A binder at this site has to cover a largely helical surface where greasy side chains lie among lysines and other polar groups, burying the former without leaving the latter short of partners. The target was a DUF3347 domain-containing protein from Dysgonomonas, and the binder an antibody Fv. All structures and binding effects here are predictions rather than measurements, and may be mistaken.

Target sequence: MKAVDLRKSVVLVFTILLSSMAAFAQNDKRTEAAKEAATLLTNTMAESLDLTQDQKEAVAKYNTAYTMVLFTTTPLSDDMVKEFDSTLDTNLKGVLNDEQYTIWSEKKNDWLTIIKQKVPKEELPE

Starting Fv: VH: QVQLVQSGAEVKKPGASVKVSCKASGYLLTVDFINWVRQAPGQGLEWMGDIFLGFGDTQYDKKFQGRVTMTRDTSISTAYMELSRLRSDDTAVYYCARFSFFKRSSGEGSVWGQGTTVTVSS VL: DIQMTQSPSFLSASVGDRVTITCRASQGRPYSLAWYQQKPEKAPKRLIYAADKLDSGVPSRFSGSGSGTEFTLTISSLQPEDFATYYCQQDYGARYTFGQGTKLEIK

Co-folded model of the target and the binder:
């Protein structure tokens, strides 16, 4: 009994450690992808909207928050994505002037489609 | 549930520094900004700055630029705020807070620590 | 500097009253305006975010409105637990500014 339980305990601990390492690696991959996506979106917006440095810093913060929730929320529903998009739009409206916001409104679907294509796919359950 | 638990009250002399800690429980903070807000006795709320826990990026209000340093240790889910060259008018309750821009299944829109009273007196 | 000015600074009202608090930004275009409630010796609690979106668990008697530089918080039928100090908070470029507060007292 104790010898058999010790073997089961060692296997269980090793299995838990492997599962934790895999979960950590997947979270690290998602956060790195989110950082890269936020940088891409921010640079695209800075160039296309002719952002000032202060605007670029604010936009970077909002874009980082957006990509982090988008890339790390699991499961991700269509309703959540709509809420995330709407919240980003509201925040950006507070930073952009009217001309910049008009361009953002025209381009945002194309730009955000590119970002959403970068969301790491999860391994599906059986 | 997300909780923010802060370090205990501090009494300091002018010219000293204070470092307040803010430990999170309930989820990993790497996707959130932790904000620091203070409130002098009988006064309103004053934003000091924030830190993004995922990358450690900081933003400080100009009033505190040069005196405040915000850091984090993600391994123990803790954020820190250090205010240097203390003056008597730095006497306040110091709060850490999360102001979520986005709803999350596990959290409310704002979560505040209990506050840390810092008293600066000769 | 961006300043947020609330009015009134002090308000006395009765249970059941409709109460309106106004917040005005000195400049800029704050679209990410929030409203907070603070009771004595407690941390603030967010009620409204993004000017008009109700936070989770906040009673529907609270509502927010406004855009540009002027925003309002409305309590449609005041309850005993609503006597507190209220702060607006604007987010401009993820830099936050609070209003000076409105203390709401029971008449």
């Amino acid at each position: 009994m104790k010898a058999v339980d010790l073997r089961k305990s060692v296997v269980l601990v090793f299995t838990i450690l492997l599962s934790s390492m895999a979960a950590f690696a997947q979270n690290d991959k998602r956060t790195e992808a989110a950082k890269e996506a936020a940088t891409l979106l921010t640079n695209t917006m800075a160039e296309s909207l002719d952002l000032t440095q202060d605007q670029k810093e604010a936009v970077a913060k909002y874009n980082t928050a957006y990509t982090m929730v988008l890339f790390t929320t699991t499961p991700l529903s269509d309703d959540m994505v709509k809420e995330f998009d709407s919240t980003l739009d509201t925040n950006l409206k507070g930073v952009l002037n009217d001309e910049q916001y008009t361009i953002w409104s025209e381009k945002k679907n194309d730009w955000l489609t590119i970002i959403k294509q970068k969301v790491p796919k999860e391994e599906l359950p059986e | 549930q997300v909780q923010l638990v802060q370090s205990g009250a501090e009494v300091k002399k002018p010219g000293a520094s204070v470092k307040v800690s803010c430990k999170a429980s309930g989820y990993l903070l790497t996707v959130d900004f932790i904000n620091w807000v203070r409130q002098a006795p009988g006064q309103g709320l004053e934003w000091m700055g924030d830190i993004f826990l995922g990358f450690g990026d900081t933003q400080y209000d100009k009033k505190f630029q040069g005196r405040v340093t915000m850091t984090r240790d993600t391994s123990i889910s803790t954020a820190y705020m250090e205010l240097s060259r203390l003056r008597s008018d730095d006497t306040a309750v110091y709060y850490c807070a999360r102001f979520s821009f986005f709803k999350r299944s596990s959290g409310e829109g704002s979560v505040w620590g209990q506050g840390t009273t810092v008293t600066v007196s000769s | 500097d961006i300043q947020m000015t609330q009015s009134p600074s002090f308000l006395s009202a009765s249970v059941g009253d409709r109460v309106t608090i106004t917040c005005r930004a000195s400049q800029g275009r704050p679209y990410s305006l929030a409203w907070y409630q603070q009771k004595p010796e407690k941390a603030p609690k967010r009620l409204i975010y993004a000017a008009d979106k109700l936070d989770s668990g906040v009673p529907s008697r609270f509502s927010g409105s406004g855009s540009g530089t002027e925003f309002t918080l409305t309590i449609s039928s005041l309850q005993p637990e609503d006597f507190a100090t209220y702060y607006c908070q604007q987010d401009y470029g993820a830099r936050y500014t609070f209003g000076q507060g409105t203390k709401l007292e029971i008449k």

Numbering is sequential along each chain. Binder residues are labelled heavy-chain or light-chain, and all others are the target's. Each variant was built on and compared with the incumbent, the best design so far.

Variant 1 was heavy-chain F33->Y/F52->L/F102->H. The first phenylalanine had rested on target K61, the second on T64 and M68, and the third among A65, Y66, V69, F84 and T87. Predicted binding was far weaker, and no reliable pose emerged. A polar histidine may suit that mostly hydrophobic patch poorly, but its effect was not isolated.

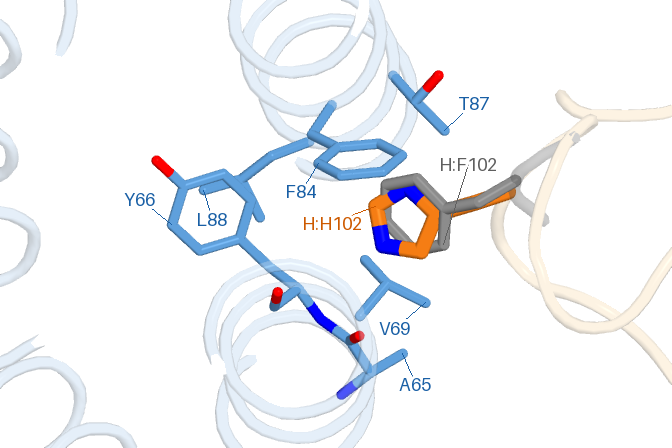
Heavy-chain F102->H near target Y66, V69 and F84, with the old side chain gray, the new one orange and target residues blue. Throughout, dashed lines are the polar contacts of just the one model drawn; the discussion ignores those that don't recur across predictions.

Variant 2, light-chain R29->K/S32->T, changed an arginine that grazed K93, G94 and L96 and a serine with no lasting contact. Predicted affinity was about the same, so the starting design stayed. The lysine found no steady partner and the threonine only brushed G94, consistent with conservative changes at the rim.

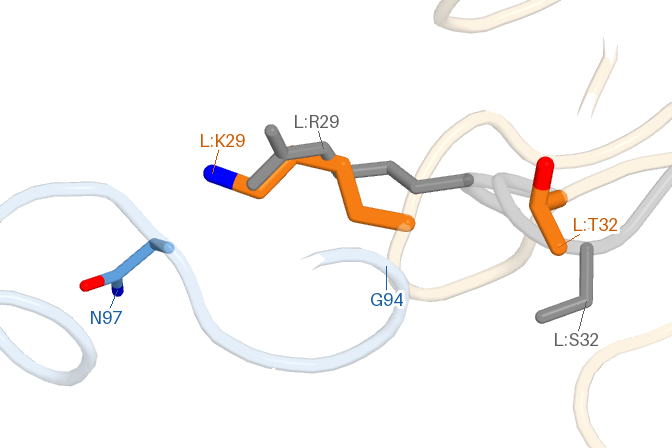
Light-chain R29->K/S32->T near target G94 and N97, with the old binder laid onto the new pose.

Variant 3 paired heavy-chain F33->D with light-chain G93->N. The ring had lain against K61, and the glycine backbone had hydrogen-bonded to Y62. The pair was predicted to impair binding. Aspartate formed a salt bridge with K61, but asparagine traded the Y62 bond for contact with D54, and light-chain A94 lost its backbone bond to K61. The new charge pair apparently did not cover the losses.

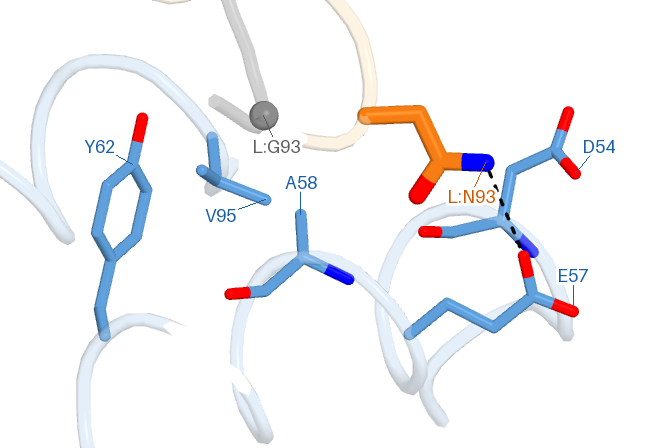
Light-chain G93->N near target D54, A58 and Y62.

In variant 4, heavy-chain F52->R and light-chain Y31->F replaced the ring on T64 and M68 and the tyrosine on K93 and G94. Predicted affinity fell sharply. The complex could not be modelled with confidence, so contacts offer no explanation.

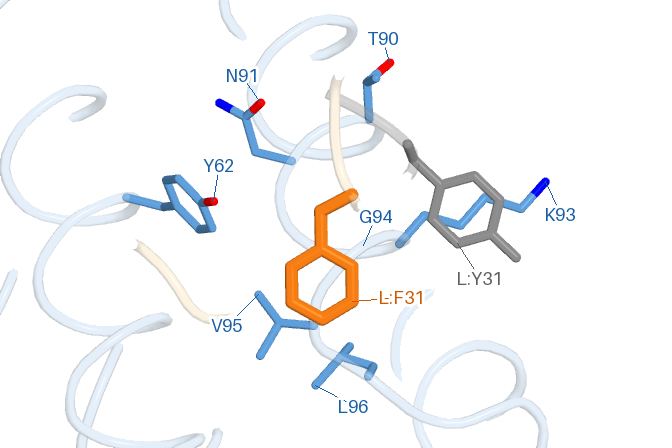
Light-chain Y31->F near target K93 and G94, with the variant laid onto the earlier pose.

Variant 5, heavy-chain F55->Q/F101->T, exchanged one ring lying on K35 and T64 and another on A65. It was a poorer predicted binder. Glutamine kept K35, threonine hydrogen-bonded to N91 and contacts appeared elsewhere, but heavy-chain F52 left T64. The polar gains may not have repaid the lost aromatic packing.

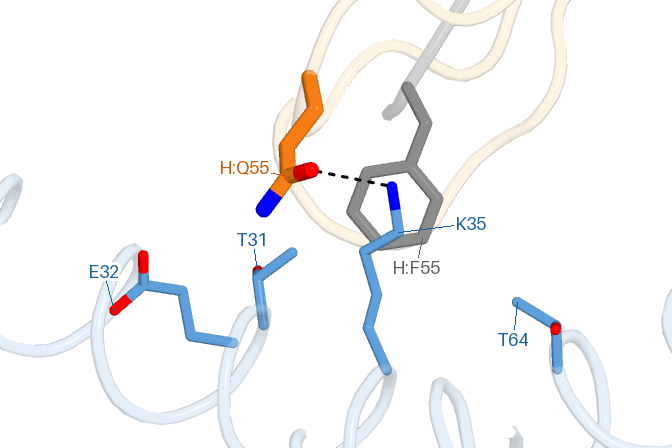
Heavy-chain F55->Q near target E32, K35 and T64.

Variant 6 combined heavy-chain F52->W/K103->T with light-chain Y31->S. The phenylalanine had covered T64 and M68, the lysine had skimmed E83 and F84, and the tyrosine had met K93 and G94. The predicted effect was negative. In a shifted pose, tryptophan kept only T64, threonine had no steady contact and serine just reached T90, suggesting a looser fit.

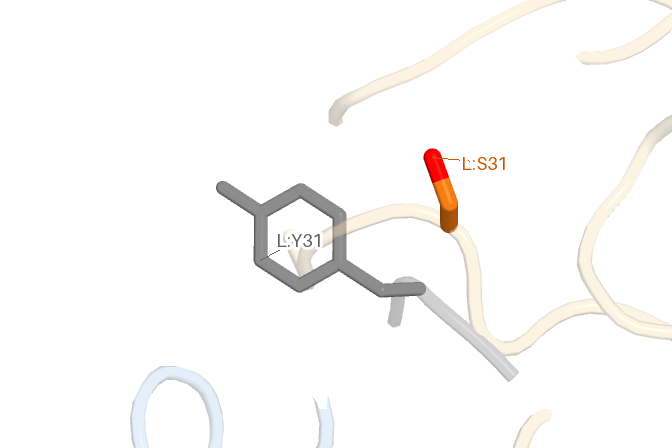
Light-chain Y31->S, with the old binder laid onto the new pose and no target residue close enough to draw.

Variant 7 was light-chain Y31->M/D91->I, at the tyrosine on K93 and G94 and an aspartate hydrogen-bonded to Y62. Predicted binding hardly changed, and the incumbent stood. Methionine settled on D54, Q55 and V95, while isoleucine merely grazed Y62. New packing may have offset the lost bond.

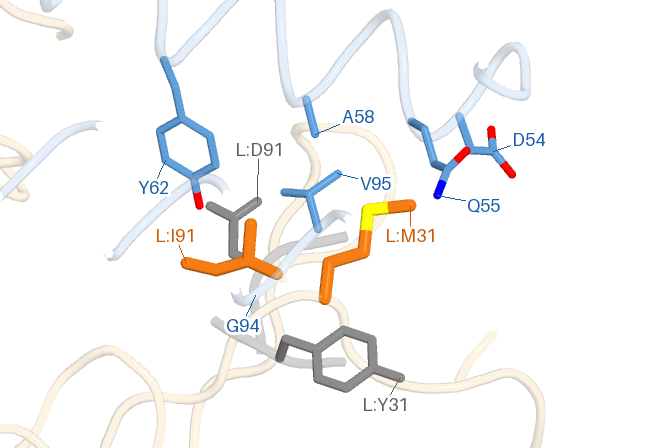
Light-chain Y31->M/D91->I near target Q55, Y62 and V95, with the old binder laid onto the new pose.

Variant 8, light-chain S32->G/G93->V, altered the unengaged serine and the glycine bonded to Y62. The predicted effect was roughly neutral, and neither mutation was kept. The pose moved, and valine leaned on D54 without the Y62 bond, perhaps an even exchange.

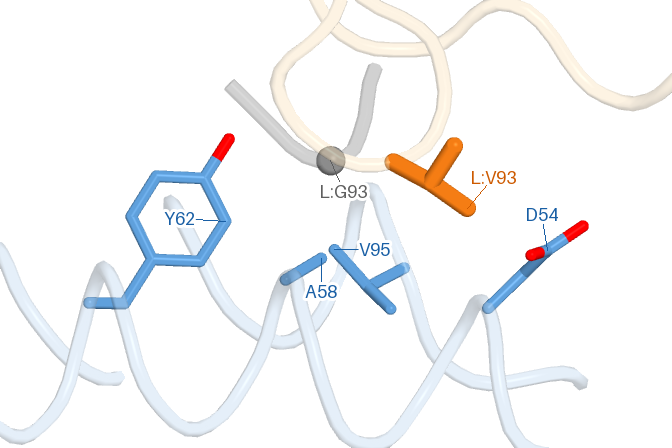
Light-chain G93->V near target D54, A58 and Y62.

Variant 9 joined heavy-chain F52->L, at the ring on T64 and M68, to light-chain R29->K, at the arginine skirting K93, G94 and L96. Predicted binding was stronger, and this became the incumbent. Leucine lay against K35, heavy-chain D57 gained a salt bridge to that lysine, and heavy-chain R104 reached V69. Packing against a lysine while pairing its charge is a plausible benefit, although neither mutation was tested alone. The same leucine had been in variant 1, so its companions evidently mattered.

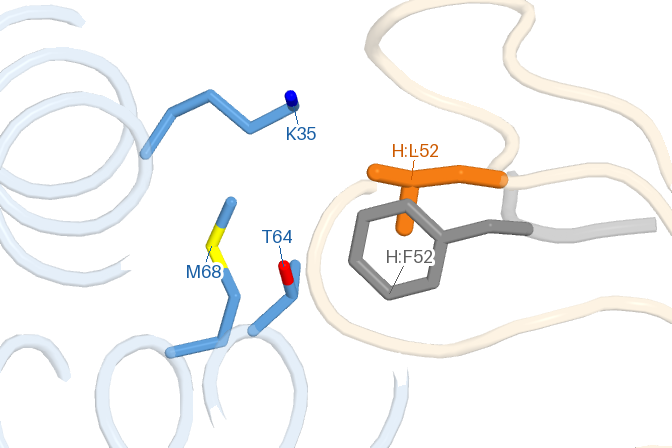
Heavy-chain F52->L near target K35, T64 and M68.

Variant 10 carried heavy-chain L52->Y/F102->M and light-chain Y31->F. The old residues had sat, respectively, on K35, in the patch around Y66 and F84, and on K93 and G94. Predicted affinity fell steeply. Tyrosine met T64 instead of K35, methionine kept its predecessor's partners, and the new phenylalanine moved to D54, Q55, A58 and V95. A flexible methionine may fill the patch less well than a ring, though any of the mutations could be responsible.

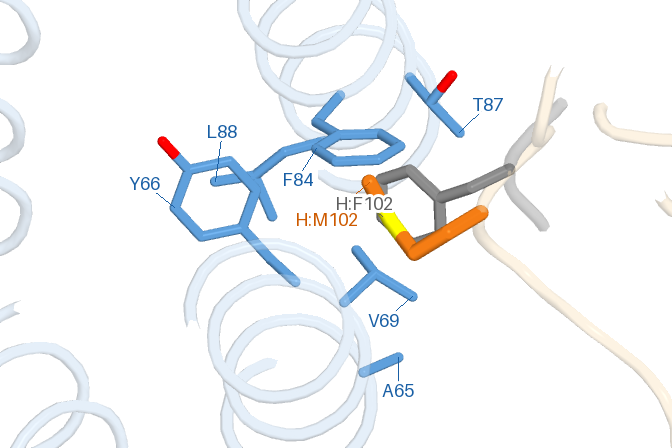
Heavy-chain F102->M near target Y66, V69 and F84.

Variant 11 brought together heavy-chain L29->S/V31->A and light-chain S32->Q. The leucine had lacked a steady partner, the valine had rested on T72, and the serine had brushed Y62 and N91. Predicted affinity rose, and all three were carried forward. In an altered pose, glutamine lay along T90 and N91 and hydrogen-bonded to N91, alanine met M68, and the new serine stayed unengaged. Heavy-chain F33 added A65, and light-chain G93 regained its Y62 bond. Less bulk on one side and more reach on the other may have seated the Fv better.

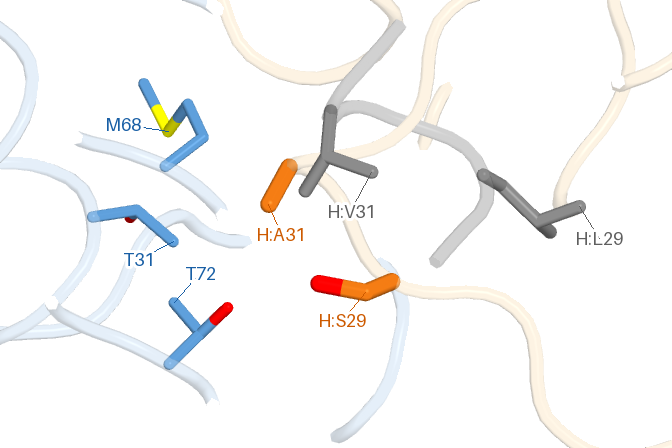
Heavy-chain L29->S/V31->A with target T31, M68 and T72.

Variant 12 was heavy-chain F101->L/S105->N with light-chain G93->L. By then the phenylalanine only grazed T87, the serine had no stable contact, and the glycine bonded to Y62. Predicted binding was weaker. The heavy-chain leucine found Y62, the light-chain leucine found A58 and V95, and asparagine brushed E83. The pose moved, however, losing the Y62 backbone bond and one between heavy-chain R104 and T72, which may have outweighed the new packing.

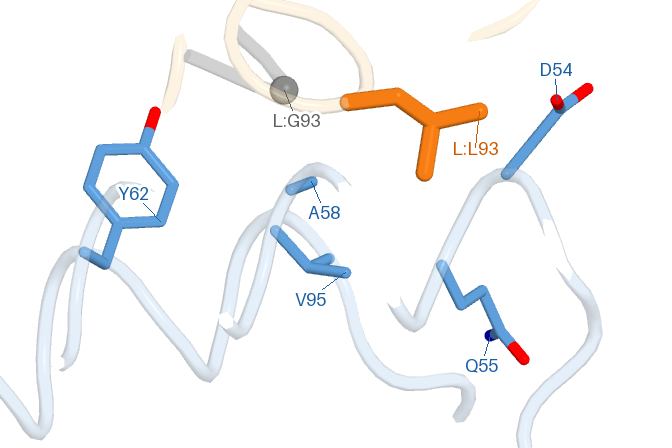
Light-chain G93->L near target A58, Y62 and V95.

Variant 13 introduced heavy-chain A31->S/F55->W and light-chain A94->Q. The heavy-chain alanine had touched M68, the ring had spanned N27, T31, E32, K35 and M68, and the light-chain alanine had made backbone hydrogen bonds to K61 and Y62. This was a much poorer predicted binder. With the pose displaced, serine touched M68 and V69, tryptophan lost N27 and M68, and glutamine kept its neighbours without the bonds. The larger side chains probably disturbed a close fit.

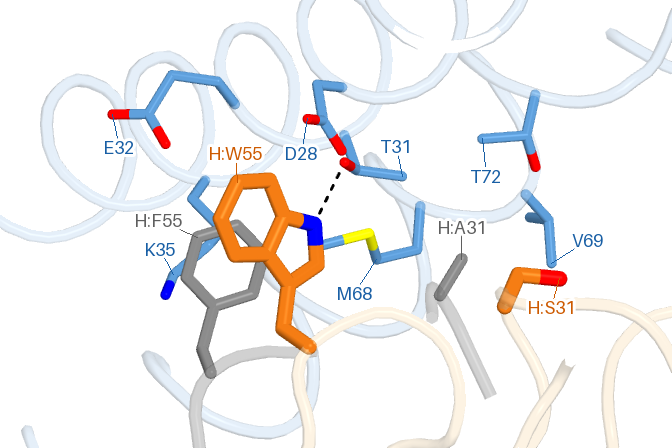
Heavy-chain A31->S/F55->W near target E32, K35, M68 and V69.

In variant 14, heavy-chain F101->N accompanied light-chain Y31->F/D91->Y. These positions had grazed T87, covered K93 and G94, and hydrogen-bonded to Y62, respectively. The predicted effect was strongly negative. Asparagine scarcely reached T90 and N91, phenylalanine moved to Q55, A58 and V95, and tyrosine touched Y62 without bonding. The Fv shifted and heavy-chain F102 lost Y66 and V69, suggesting that the disruption spread to the hydrophobic patch.

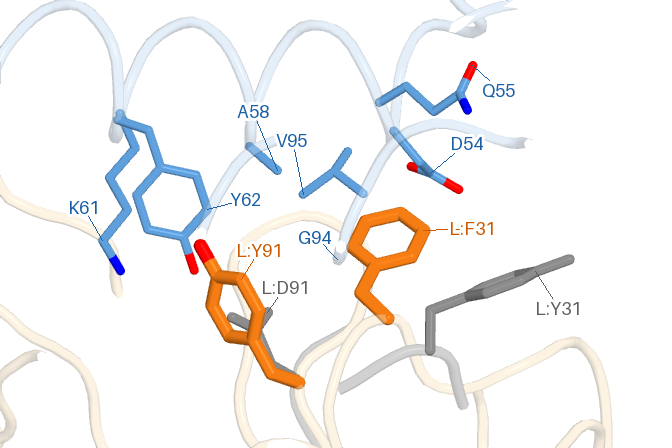
Light-chain Y31->F/D91->Y near target A58, Y62 and V95, with the old binder laid onto the new pose.

Variant 15, heavy-chain T30->L/K103->G, changed a threonine in light contact with F24, Q26, N27 and T31 and a lysine that skimmed F84. It was predicted to impair binding severely. Leucine landed on T72 and glycine brushed E83, F84 and T87, while a change of pose broke the bonds from heavy-chain R104 to T72 and light-chain G93 to Y62. Residues with little contact may still set a loop's shape.

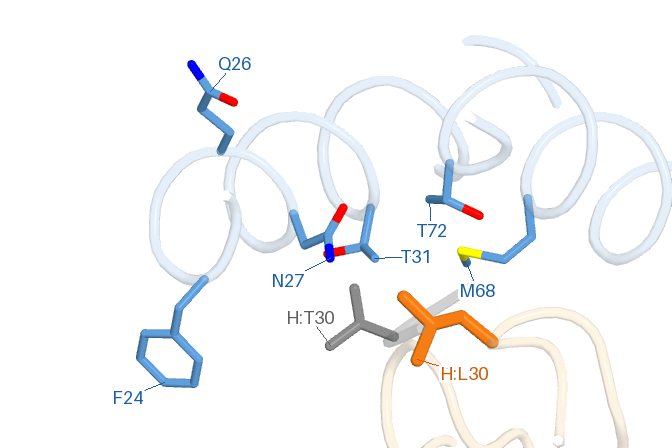
Heavy-chain T30->L near target F24, N27 and T72.

Variant 16 paired heavy-chain F55->D, at the ring spanning N27, T31, E32, K35 and M68, with light-chain K53->N, at a lysine salt-bridged to E83. Predicted binding was much weaker. Aspartate retained only K35 and M68, asparagine had no steady partner, and the shifted pose lacked the bond from heavy-chain R104 to T72. Lost packing and lost charge pairing could both have contributed.

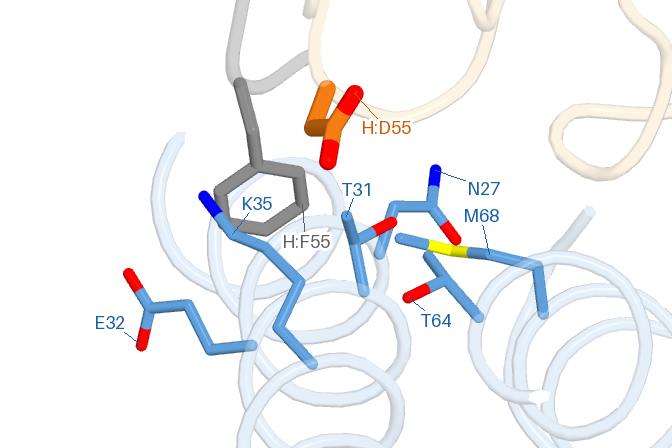
Heavy-chain F55->D near target N27, E32, K35 and M68.

Variant 17 combined heavy-chain F55->D, at that same ring, with light-chain G93->L, at the glycine bonded to Y62. Predicted affinity fell. Aspartate again held only K35 and M68, leucine lay on Q55, A58 and V95, and the pose moved. Heavy-chain D57 lost its K35 bridge and heavy-chain R104 its T72 bond. A small acid near E32 is probably a poor substitute for a broad ring, though it was never tried alone.

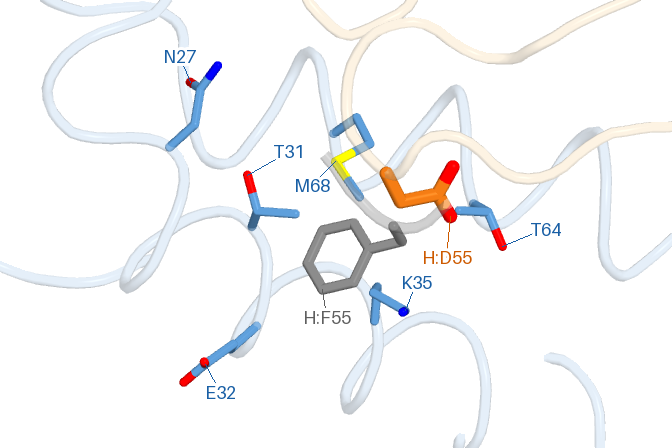
Heavy-chain F55->D near target T31, E32, K35 and M68.

The best design was variant 11, a far better predicted binder than the start. It carried heavy-chain L29->S/V31->A/F52->L and light-chain R29->K/S32->Q.

Final Fv: VH: QVQLVQSGAEVKKPGASVKVSCKASGYLSTADFINWVRQAPGQGLEWMGDILLGFGDTQYDKKFQGRVTMTRDTSISTAYMELSRLRSDDTAVYYCARFSFFKRSSGEGSVWGQGTTVTVSS VL: DIQMTQSPSFLSASVGDRVTITCRASQGKPYQLAWYQQKPEKAPKRLIYAADKLDSGVPSRFSGSGSGTEFTLTISSLQPEDFATYYCQQDYGARYTFGQGTKLEIK

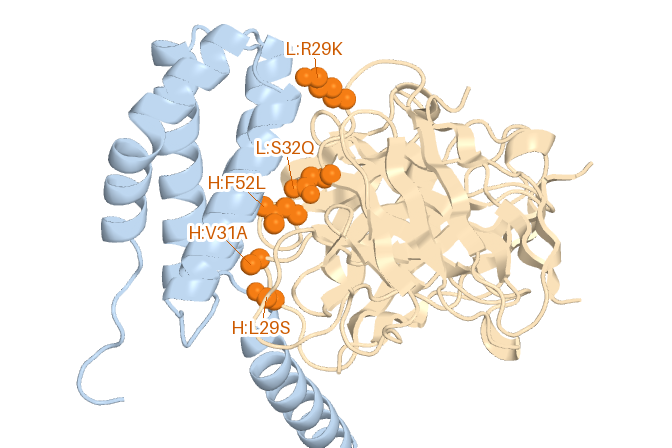
The whole final complex, with the target pale blue, the binder pale orange and side chains that differ from the start as orange spheres.

Because mutations always came in groups, the preferences at single positions are inferences. The predictions favor phenylalanines as hydrophobic anchors: heavy-chain F102 against A65, Y66, V69, F84 and T87, and heavy-chain F55 across N27, T31, E32, K35 and M68. Beside them they favor modest aliphatic side chains, with heavy-chain A31 on M68 and heavy-chain L52 on K35.

They also favor partners for the target's polar groups. Heavy-chain D50 paired with K61 while heavy-chain F33 lay against it, heavy-chain D57 paired with K35, and light-chain K53 with E83. Hydrogen bonds ran from light-chain Q32 to N91, from heavy-chain R104 to T72, and from light-chain D91, G93 and A94 to target Y62, although some of the Y62 bonds could be traded without predicted cost in the starting design.

The predictions argue against polar replacements for the anchors, larger residues at heavy-chain positions 52 and 55, and leucine at light-chain position 93. Light-chain Y31->F appeared only in much poorer predicted binders, whereas methionine there was tolerated. A new salt bridge or extra packing was no guarantee of stronger predicted binding when it came at the expense of existing contacts.